Engineer: The target is a putative acyltransferase from Bacilli: MEDYLERGQVFALFDQDGTAELIGVYVLLKTRPGTMELVNLAIREEFRRKGYGKRLIKDALTRSKQAGIRTLEVGTANSSLGPLELYLKCGFRMTHLDLDFFRRHYPEPIFENEVECRDMVRLKHDL

The starting nanobody, numbered sequentially along its chain, is: EVQLVESGGGLVQPGRSLTLSCAASGFTFPLYLMGWYRQAPGKQRELVAAILVQVLYYADSVKGRFTISRDNAKNSIYLQMNSLRPEDTALYYCALLLLRIKSGTIRSKKYWGQGTQVTVSS

A model of the two together, with the target as the first chain:
């Protein structure tokens, strides 16, 4: 269970149309001096595959830079190929793997598109 | 069953203030967005303000005049409407968006209250 209310700030992107529908959300956590982590990035199903993932990540990079942060970090599952591609395209670089992260933290195996969600892929972006 | 109960609407003169309230019940999800929408006669319903953990949105037409807030202990949100104008006249709806996030995708379900009328007129 995530406790982002006490650890971080939540940001959102809304559609610019007159109805202003929620597109997606993310959380920034300050983990140490000069470093934040991007967590819980998610897009509403209706808005997927329309470029909004890239916009959310770029918004997070801009906010982090404006706050004087020098490094933005992110983690995603080995099975989450879409998010991994988006992070790489936005200039994040892979730094390491936390092997068996999901096996250690969840009681049941998790699968995504027939791939076991097993390892946490860690990435960073220097700002 | 999710229920949203609005109150606080009424008839007021331009320049005056109102506070709308919405109490939510009937759910146990830890992540939900709440907000106020309004619909004037003959117009589409529009988002006025939204709050999750903190305020996430204000419509340009209400910035600086309206304030949304949340009381987590009561599962309630409020809309403080100051410096009311005739164009703020509308039926105001409380809305709740339950969010389930899996693998970077938000699946959501929206619930509406019955609405409370705000009329700004001399």
């Amino acid at each position: 269970m995530e406790d982002y209310l006490e650890r971080g700030q939540v940001f959102a992107l809304f559609d610019q149309d007159g109805t202003a529908e929620l597109i997606g959300v993310y959380v920034l956590l300050k983990t140490r001096p000069g470093t934040m982590e991007l967590v819980n990035l998610a897009i509403r199903e209706e808005f997927r595959r329309k470029g909004y993932g890239k916009r959310l990540i770029k918004d997070a990079l801009t906010r982090s830079k404006q706050a004087g942060i020098r490094t933005l970090e992110v983690g995603t599952a080995n099975s989450s190929l879409g998010p991994l591609e988006l992070y790489l395209k936005c200039g994040f670089r892979m730094t390491h793997l936390d092997l068996d992260f999901f096996r250690r933290h969840y009681p049941e195996p998790i699968f995504e598109n027939e791939v076991e969600c097993r390892d946490m892929v860690r990435l960073k972006h220097d700002l | 069953e999710v229920q949203l109960v609005e109150s606080g609407g009424g008839l007021v003169q331009p320049g005056r203030s109102l506070t709308l309230s919405c109490a939510a019940s009937g759910f146990t999800f830890p992540l939900y967005l709440m907000g106020w929408y309004r619909q004037a006669p003959g117009k589409q319903r529009e988002l006025v303000a939204a709050i999750l953990v903190q305020v996430l949105y204000y419509a340009d037409s209400v910035k600086g005049r309206f304030t949304i807030s949340r009381d987590n202990a009561k599962n309630s949100i409020y809309l403080q409407m100051n410096s009311l104008r005739p164009e703020d006249t509308a039926l105001y709806y409380c809305a709740l968006l339950l969010l389930r996030i899996k693998s970077g995708t938000i699946r959501s379900k929206k619930y509406w209250g019955q609405g409370t009328q705000v009329t700004v007129s001399s």

Analyst: All structures and binding outcomes here are computed predictions, and none has been measured.

Engineer: Binder Leu31 has no steady contact, while Thr105 rests against target Glu45 and hydrogen-bonds to Arg48. True or false: Leu31→Tyr with Thr105→Tyr strengthens binding.

Analyst: False; predicted binding gets weaker. Tyr31 finds no partner. Tyr105 keeps target Arg48 but leaves Glu45, and binder Gly104 loses its backbone bond to Arg48, so the larger ring may disturb CDR3.

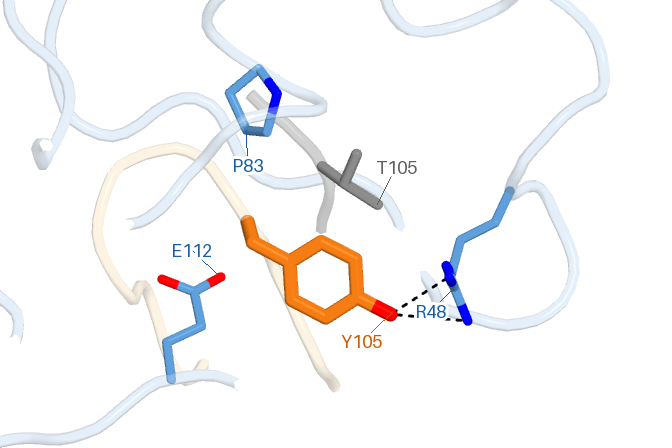
Thr105→Tyr near target Arg48, with the old binder overlaid on the new pose, the old side chain gray, the new orange and target residues blue. Throughout, dashed lines are the polar contacts of just the one model drawn; the description keeps to bonds found in a majority of the models.

Engineer: Binder Tyr57 lies against target Phe14 and Ala20. Does Tyr57→Asn with Leu31→Phe improve binding, or is it a liability?

Analyst: Neither; it's predicted to be neutral. Asn57 only grazes target Phe14, while Phe31 reaches target Leu5, possibly offsetting that loss.

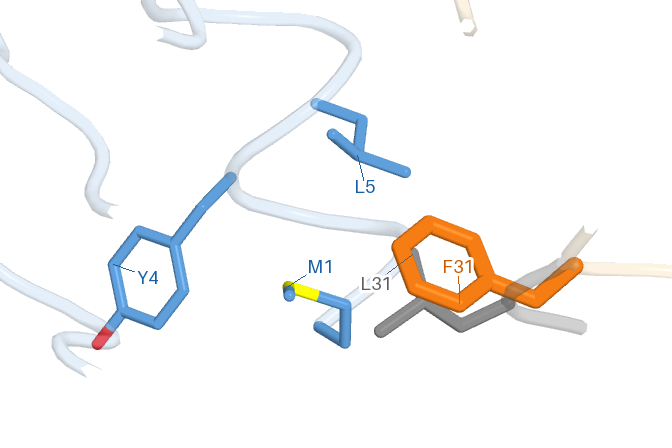
Leu31→Phe near target Met1, Tyr4 and Leu5.

Engineer: Binder Ala50 and Leu56 touch target Phe14, Leu52 grazes Val10, and Ile106 pairs its backbone with target Ile43 and Glu45. True or false: with Ala50→Gly, Leu52→Ile, Leu56→Ile and Ile106→Arg, the nanobody no longer binds as well.

Analyst: True, it's predicted to bind far less well. No reliable pose emerges. Arginine may fit poorly where isoleucine was packed, but any of the four could contribute.

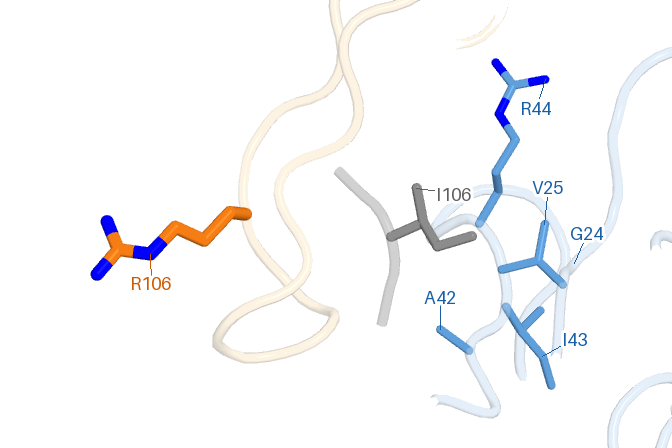
Ile106→Arg overlaid on the earlier pose, near target Val25, Ala42 and Arg44.

Engineer: Binder Leu99 skims target Leu22, Arg107 forms a salt bridge with Glu45, and Ser108 hydrogen-bonds to Arg44. Imagine Leu99→Ile, Ile106→Trp, Arg107→Lys and Ser108→Tyr. How would affinity compare?

Analyst: Predicted affinity is much lower, again without a dependable pose. Two large rings might crowd the loop where it meets the target's strand.

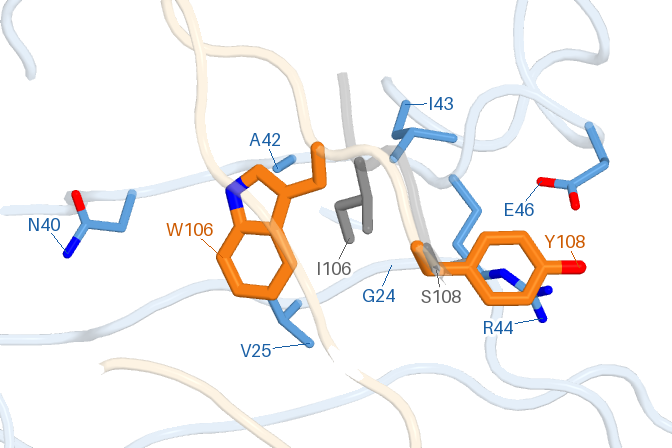
Ile106→Trp and Ser108→Tyr overlaid on the earlier pose, near target Ala42, Ile43 and Arg44.

Engineer: Binder Phe29 has no lasting contact, and Val53 touches target Leu5. I need a design at least as good as the start. Does Phe29→Tyr with Val53→Glu clear that bar?

Analyst: Yes, it's predicted to surpass it, and becomes the current lead. Tyr29 stays unengaged, and Glu53 lies against target Val10. Binder Val55, Leu99 and Ile106 gain packing with target Phe11, Leu22 and Gly24, respectively, though Leu56 leaves Ala12. The benefit may come from this resettling.

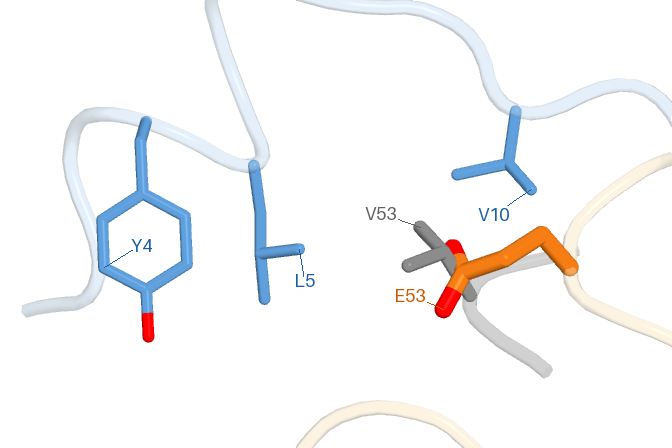
Val53→Glu near target Tyr4, Leu5 and Val10.

Engineer: Binder Leu52 brushes target Ala12, Leu22 and Val25, and Ile106 nestles among residues including Val25 and Ala42. Do Leu52→Pro and Ile106→Leu give better affinity than the current lead has?

Analyst: No, poorer predicted affinity. Pro52 meets target Val10, and Leu106 stays packed but loses the backbone bond to target Glu45. That loss, or proline constraining CDR2, could be responsible.

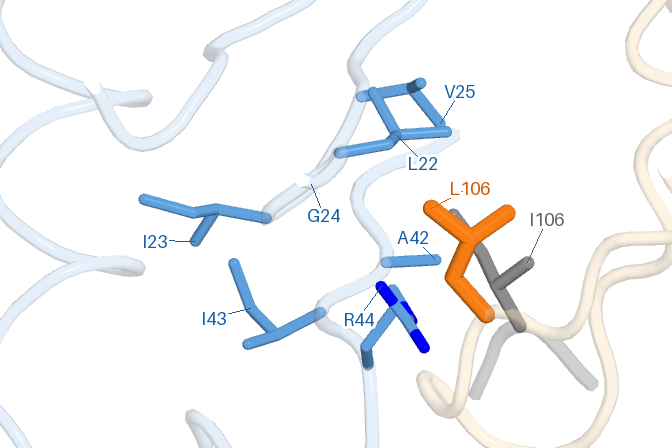
Ile106→Leu near target Leu22, Val25 and Ile43.

Engineer: Binder Tyr57 still covers target Phe14 and Ala20, and Gly104's backbone bonds to target Ile43 and Arg48. True or false: Tyr57→Asn with Gly104→Gln strengthens binding.

Analyst: True, modelled binding improves, and both changes carry forward. Asn57 keeps target Phe14 and hydrogen-bonds to Gln16 and Ala20's backbone. Gln104 retains its backbone bonds and reaches target Pro83. Asn57 lacked its new bonds in the earlier neutral design, so its value may depend on context.

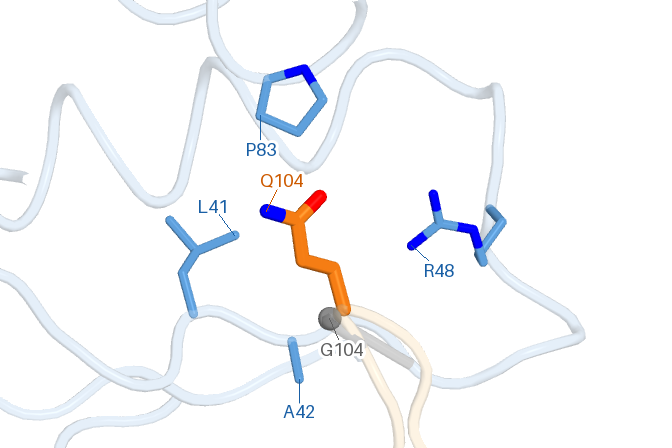
Gly104→Gln near target Leu41, Arg48 and Pro83.

Engineer: Binder Leu52 now contacts target Leu22, and Leu97 grazes Arg44. Does Leu52→Trp with Leu97→Asp improve binding, or is it a liability?

Analyst: It's a large predicted liability. Trp52 shifts to target Val10 and Val25. Asp97 forms a salt bridge with target Arg44 but sits near Glu21, where like charges repel. That repulsion or tryptophan's bulk may outweigh the bridge.

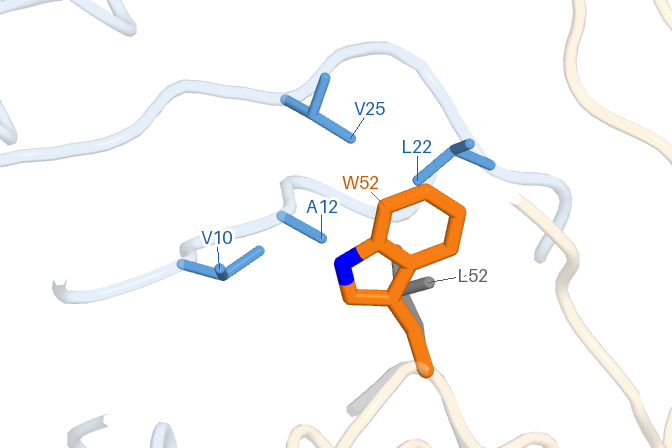
Leu52→Trp near target Val10, Leu22 and Val25.

Engineer: Binder Ile101 touches target Met1 and Ala42, Ser103 skims Leu41, and Thr105 meets Glu45 and Arg48. True or false: with Ile101→Tyr, Ser103→Asp, Thr105→Val and Ile106→Leu, binding no longer matches the current lead's.

Analyst: True, it's expected to bind less well. Tyr101 contacts target Asn40 and Ala42, Asp103 has no steady partner, and Val105 and Leu106 keep most of the old contacts. Binder Gln104 loses its backbone bond to target Ile43, suggesting poorer loop alignment.

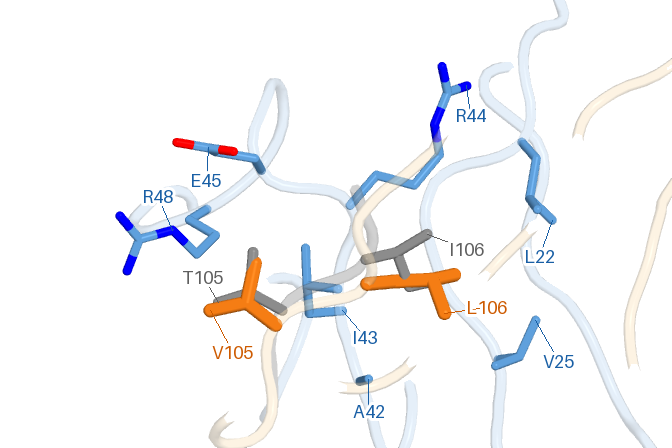
Ile106→Leu and Thr105→Val near target Ile43, Glu45 and Arg48.

Engineer: Binder Leu52, Glu53 and Gln104 touch target Leu22, Val10 and Pro83, respectively, and Tyr29 is free. Imagine Tyr29→Phe, Leu52→Ile, Glu53→Gly and Gln104→Gly. How would affinity compare?

Analyst: Computed affinity is roughly unchanged, so the current lead stays. Those contacts fade, but Gly104 keeps both backbone bonds. New contacts, including a hydrogen bond from binder Ser103 to target Ser80, may compensate. Neither Glu53 nor Gln104 looks indispensable.

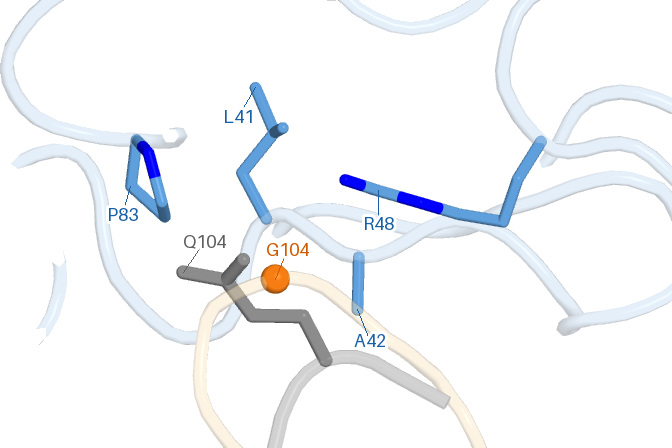
Gln104→Gly near target Arg48 and Pro83.

Engineer: Binder Leu33 spans target Phe14 and Leu22, and Ser103 skims Leu41. I need to at least equal the current lead. Does Leu33→Ile with Ser103→Gly manage that?

Analyst: Yes, it's a predicted match, though it isn't kept. Ile33 holds only target Leu22, and Gly103 still skims Leu41, suggesting serine's side chain adds little.

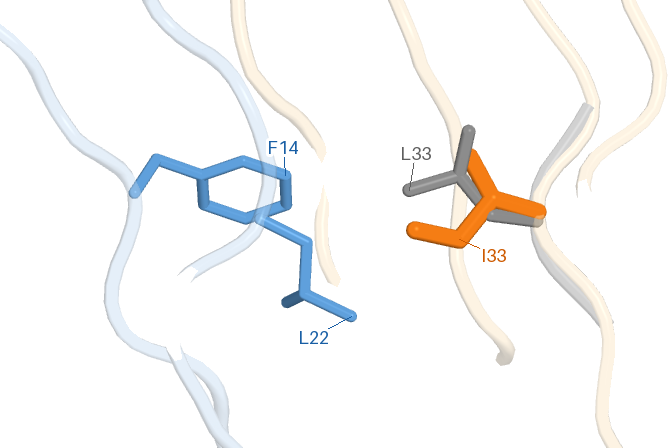
Leu33→Ile near target Phe14 and Leu22.

Engineer: Binder Glu53 touches target Val10, and Asn57 hydrogen-bonds to Gln16 and Ala20. Do Glu53→Asp and Asn57→Asp give better affinity?

Analyst: No, modelled affinity is poorer. Asp53 keeps target Val10 and Asp57 touches Phe14, but both hydrogen bonds vanish, as does one from binder Tyr37 to target Glu21. Aspartate lacks asparagine's hydrogen-bond donor, which plausibly matters here.

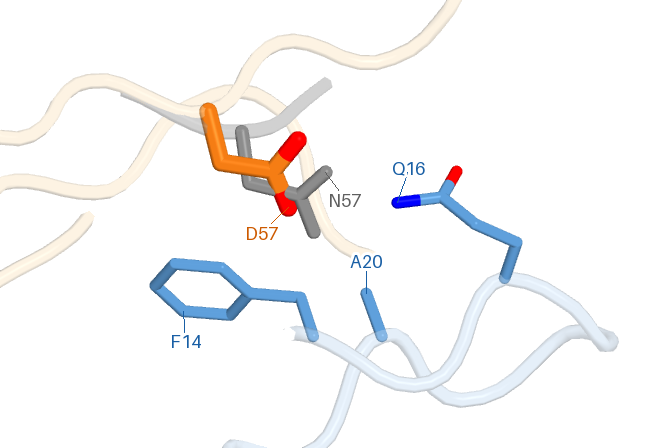
Asn57→Asp near target Phe14, Gln16 and Ala20.

Engineer: Binder Leu31, Leu97 and Ser103 only brush target Leu5, Arg44 and Leu41, respectively, while Ile101 contacts Met1 and Ala42. True or false: Leu31→Phe, Leu97→Met, Ile101→Asn and Ser103→Tyr together strengthen binding.

Analyst: True, predicted binding improves, making this the current lead. Phe31 settles against target Val10 and Val25, Met97 against Arg44, and Tyr103 against Glu112. Asn101 keeps target Ala42 and hydrogen-bonds to Asn40 and Leu41's backbone. Fuller packing and new polar bonds probably help, but no single change can take the credit.

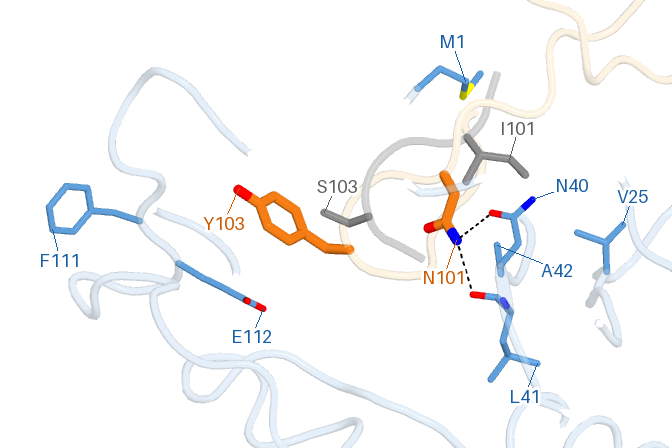
Ile101→Asn and Ser103→Tyr near target Asn40, Leu41 and Glu112.

Engineer: Binder Ala50 grazes target Phe14, while Tyr103, Gln104 and Thr105 sit against target Glu112, Pro83 and Glu45, respectively. Do Ala50→Tyr, Tyr103→His, Gln104→Tyr and Thr105→Ile improve binding, or are they a liability?

Analyst: They're a predicted liability. His103 and Ile105 keep their partners, Tyr50 hydrogen-bonds to target Glu21, and Tyr104 adds bonds to target Gly75 and Thr76. The contacts don't explain the decline.

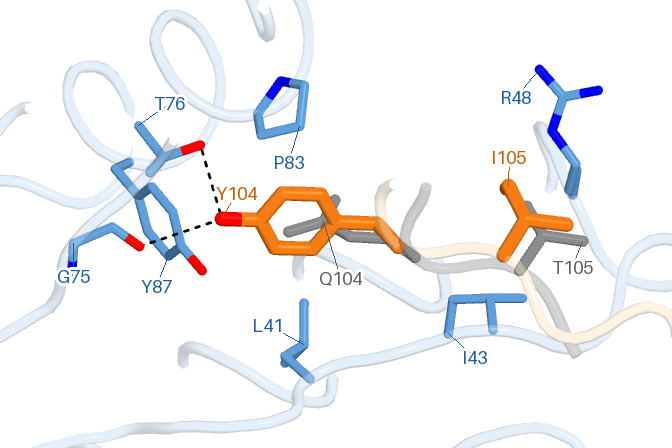
Gln104→Tyr and Thr105→Ile near target Arg48, Gly75, Thr76 and Pro83.

Engineer: Binder Leu52, Asn57 and Tyr103 contact target Val10, Phe14 and Glu112, respectively, and Arg107 just reaches Glu45. True or false: with Leu52→Arg, Asn57→Asp, Tyr103→Val and Arg107→Gln, binding falls below the current lead's.

Analyst: True, predicted binding is far weaker, with no trustworthy pose. Two new charges beside the target's hydrophobic patch are one possible cause.

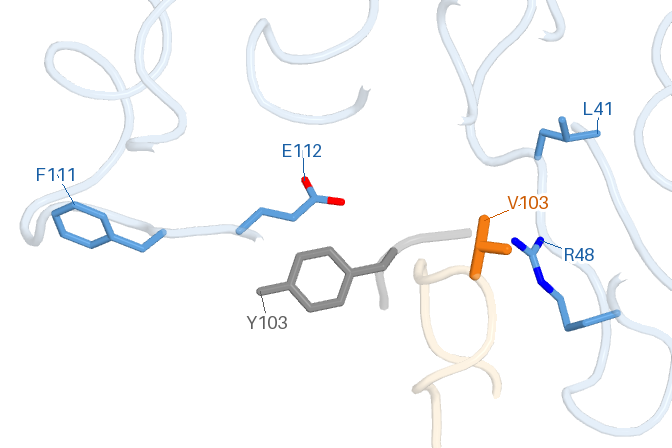
Tyr103→Val overlaid on the earlier pose, near target Phe111 and Glu112.

Engineer: Binder Met97 leans on target Arg44, and Thr105 on Glu45 and Arg48. Imagine only Met97→Phe and Thr105→Val. How would affinity compare?

Analyst: Expected affinity is much lower. Phe97 merely brushes target Glu21 and Arg44, Val105 disengages, and binder Asn57 and Asn101 lose their bonds to the target's backbone. Val105 held its contacts in an earlier design, so the rigid ring at 97 may be displacing the binder.

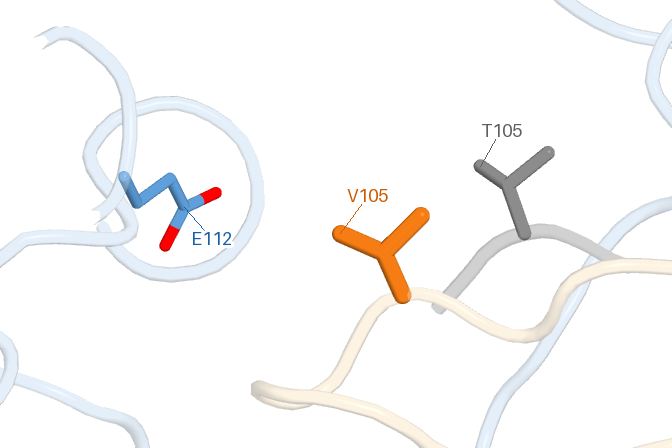
Thr105→Val near target Glu112, with the old binder overlaid on the new pose.

Engineer: Binder Pro30 touches target Met1, and Gln54 has no stable partner. Is Pro30→Tyr with Gln54→His at least as good as the current lead?

Analyst: Yes, it matches it in the predictions, without replacing it. Tyr30 adds target Leu5 and His54 stays free, so extra contact there seems to offer little.

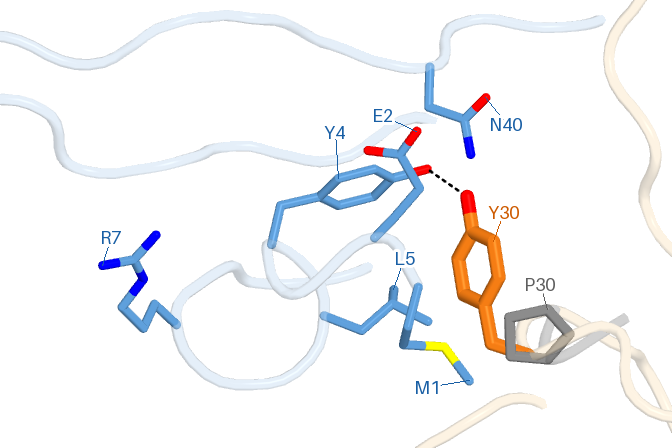
Pro30→Tyr near target Met1 and Leu5.

Engineer: Binder Leu33 contacts target Leu22, and Met97 contacts Arg44. Do Leu33→Ile and Met97→Glu give better affinity?

Analyst: No, poorer computed affinity. Ile33 keeps target Leu22 and Glu97 forms a salt bridge with Arg44, but binder Tyr37 loses target Glu21. Since Ile33 was tolerated earlier, the acid is the likelier cause, perhaps by repelling Glu21.

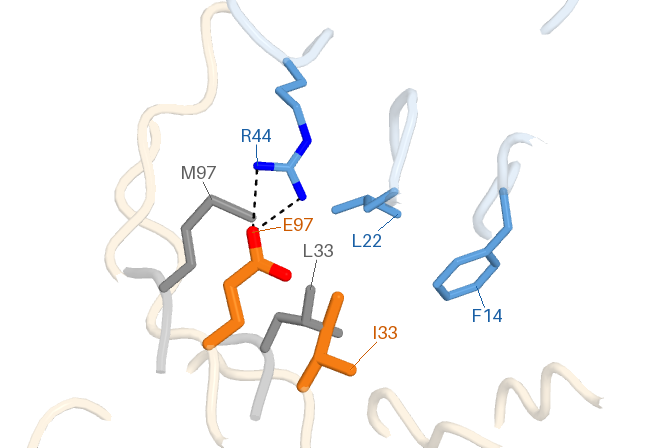
Leu33→Ile and Met97→Glu near target Phe14, Leu22 and Arg44.

Engineer: Which design is best overall?

Analyst: The one carrying Phe29→Tyr, Leu31→Phe, Val53→Glu, Tyr57→Asn, Leu97→Met, Ile101→Asn, Ser103→Tyr and Gly104→Gln. Its modelled interface is confident, and it's predicted to bind far better than the start: EVQLVESGGGLVQPGRSLTLSCAASGFTYPFYLMGWYRQAPGKQRELVAAILEQVLNYADSVKGRFTISRDNAKNSIYLQMNSLRPEDTALYYCALMLLRNKYQTIRSKKYWGQGTQVTVSS

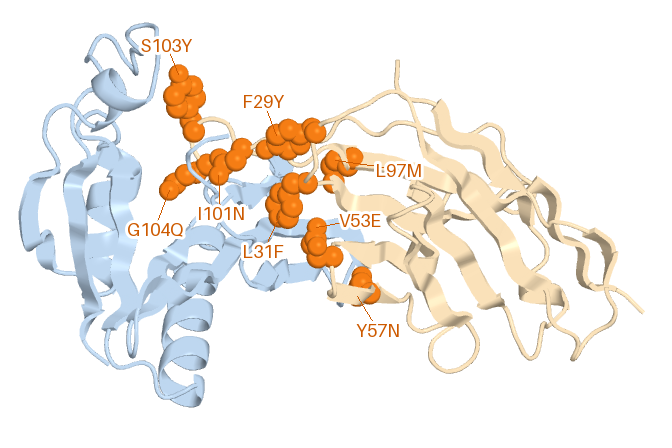
The final complex, with the target pale blue, the binder pale orange and side chains that differ from the start as orange spheres.

Engineer: What does this target want from a binder?

Analyst: The predictions favor a CDR3 whose backbone at 104 and 106 pairs with target Ile43 and Glu45. Glycine or glutamine serves at 104, but every design replacing Thr105 or Ile106 fares worse. They also favor hydrophobic binder residues at 31, 33, 52, 55 and 99 over target Val10, Phe14, Leu22 and Val25. The best design adds asparagines at 57 and 101 that bond to the target's backbone, flexible, uncharged Met97 against target Arg44, and Tyr103 against target Glu112.

They disfavor acids at binder 57 or 97, even when 97 gains a salt bridge, along with phenylalanine at 97 and proline, tryptophan or arginine at 52. Because every design combines changes, these preferences for individual positions remain inferences.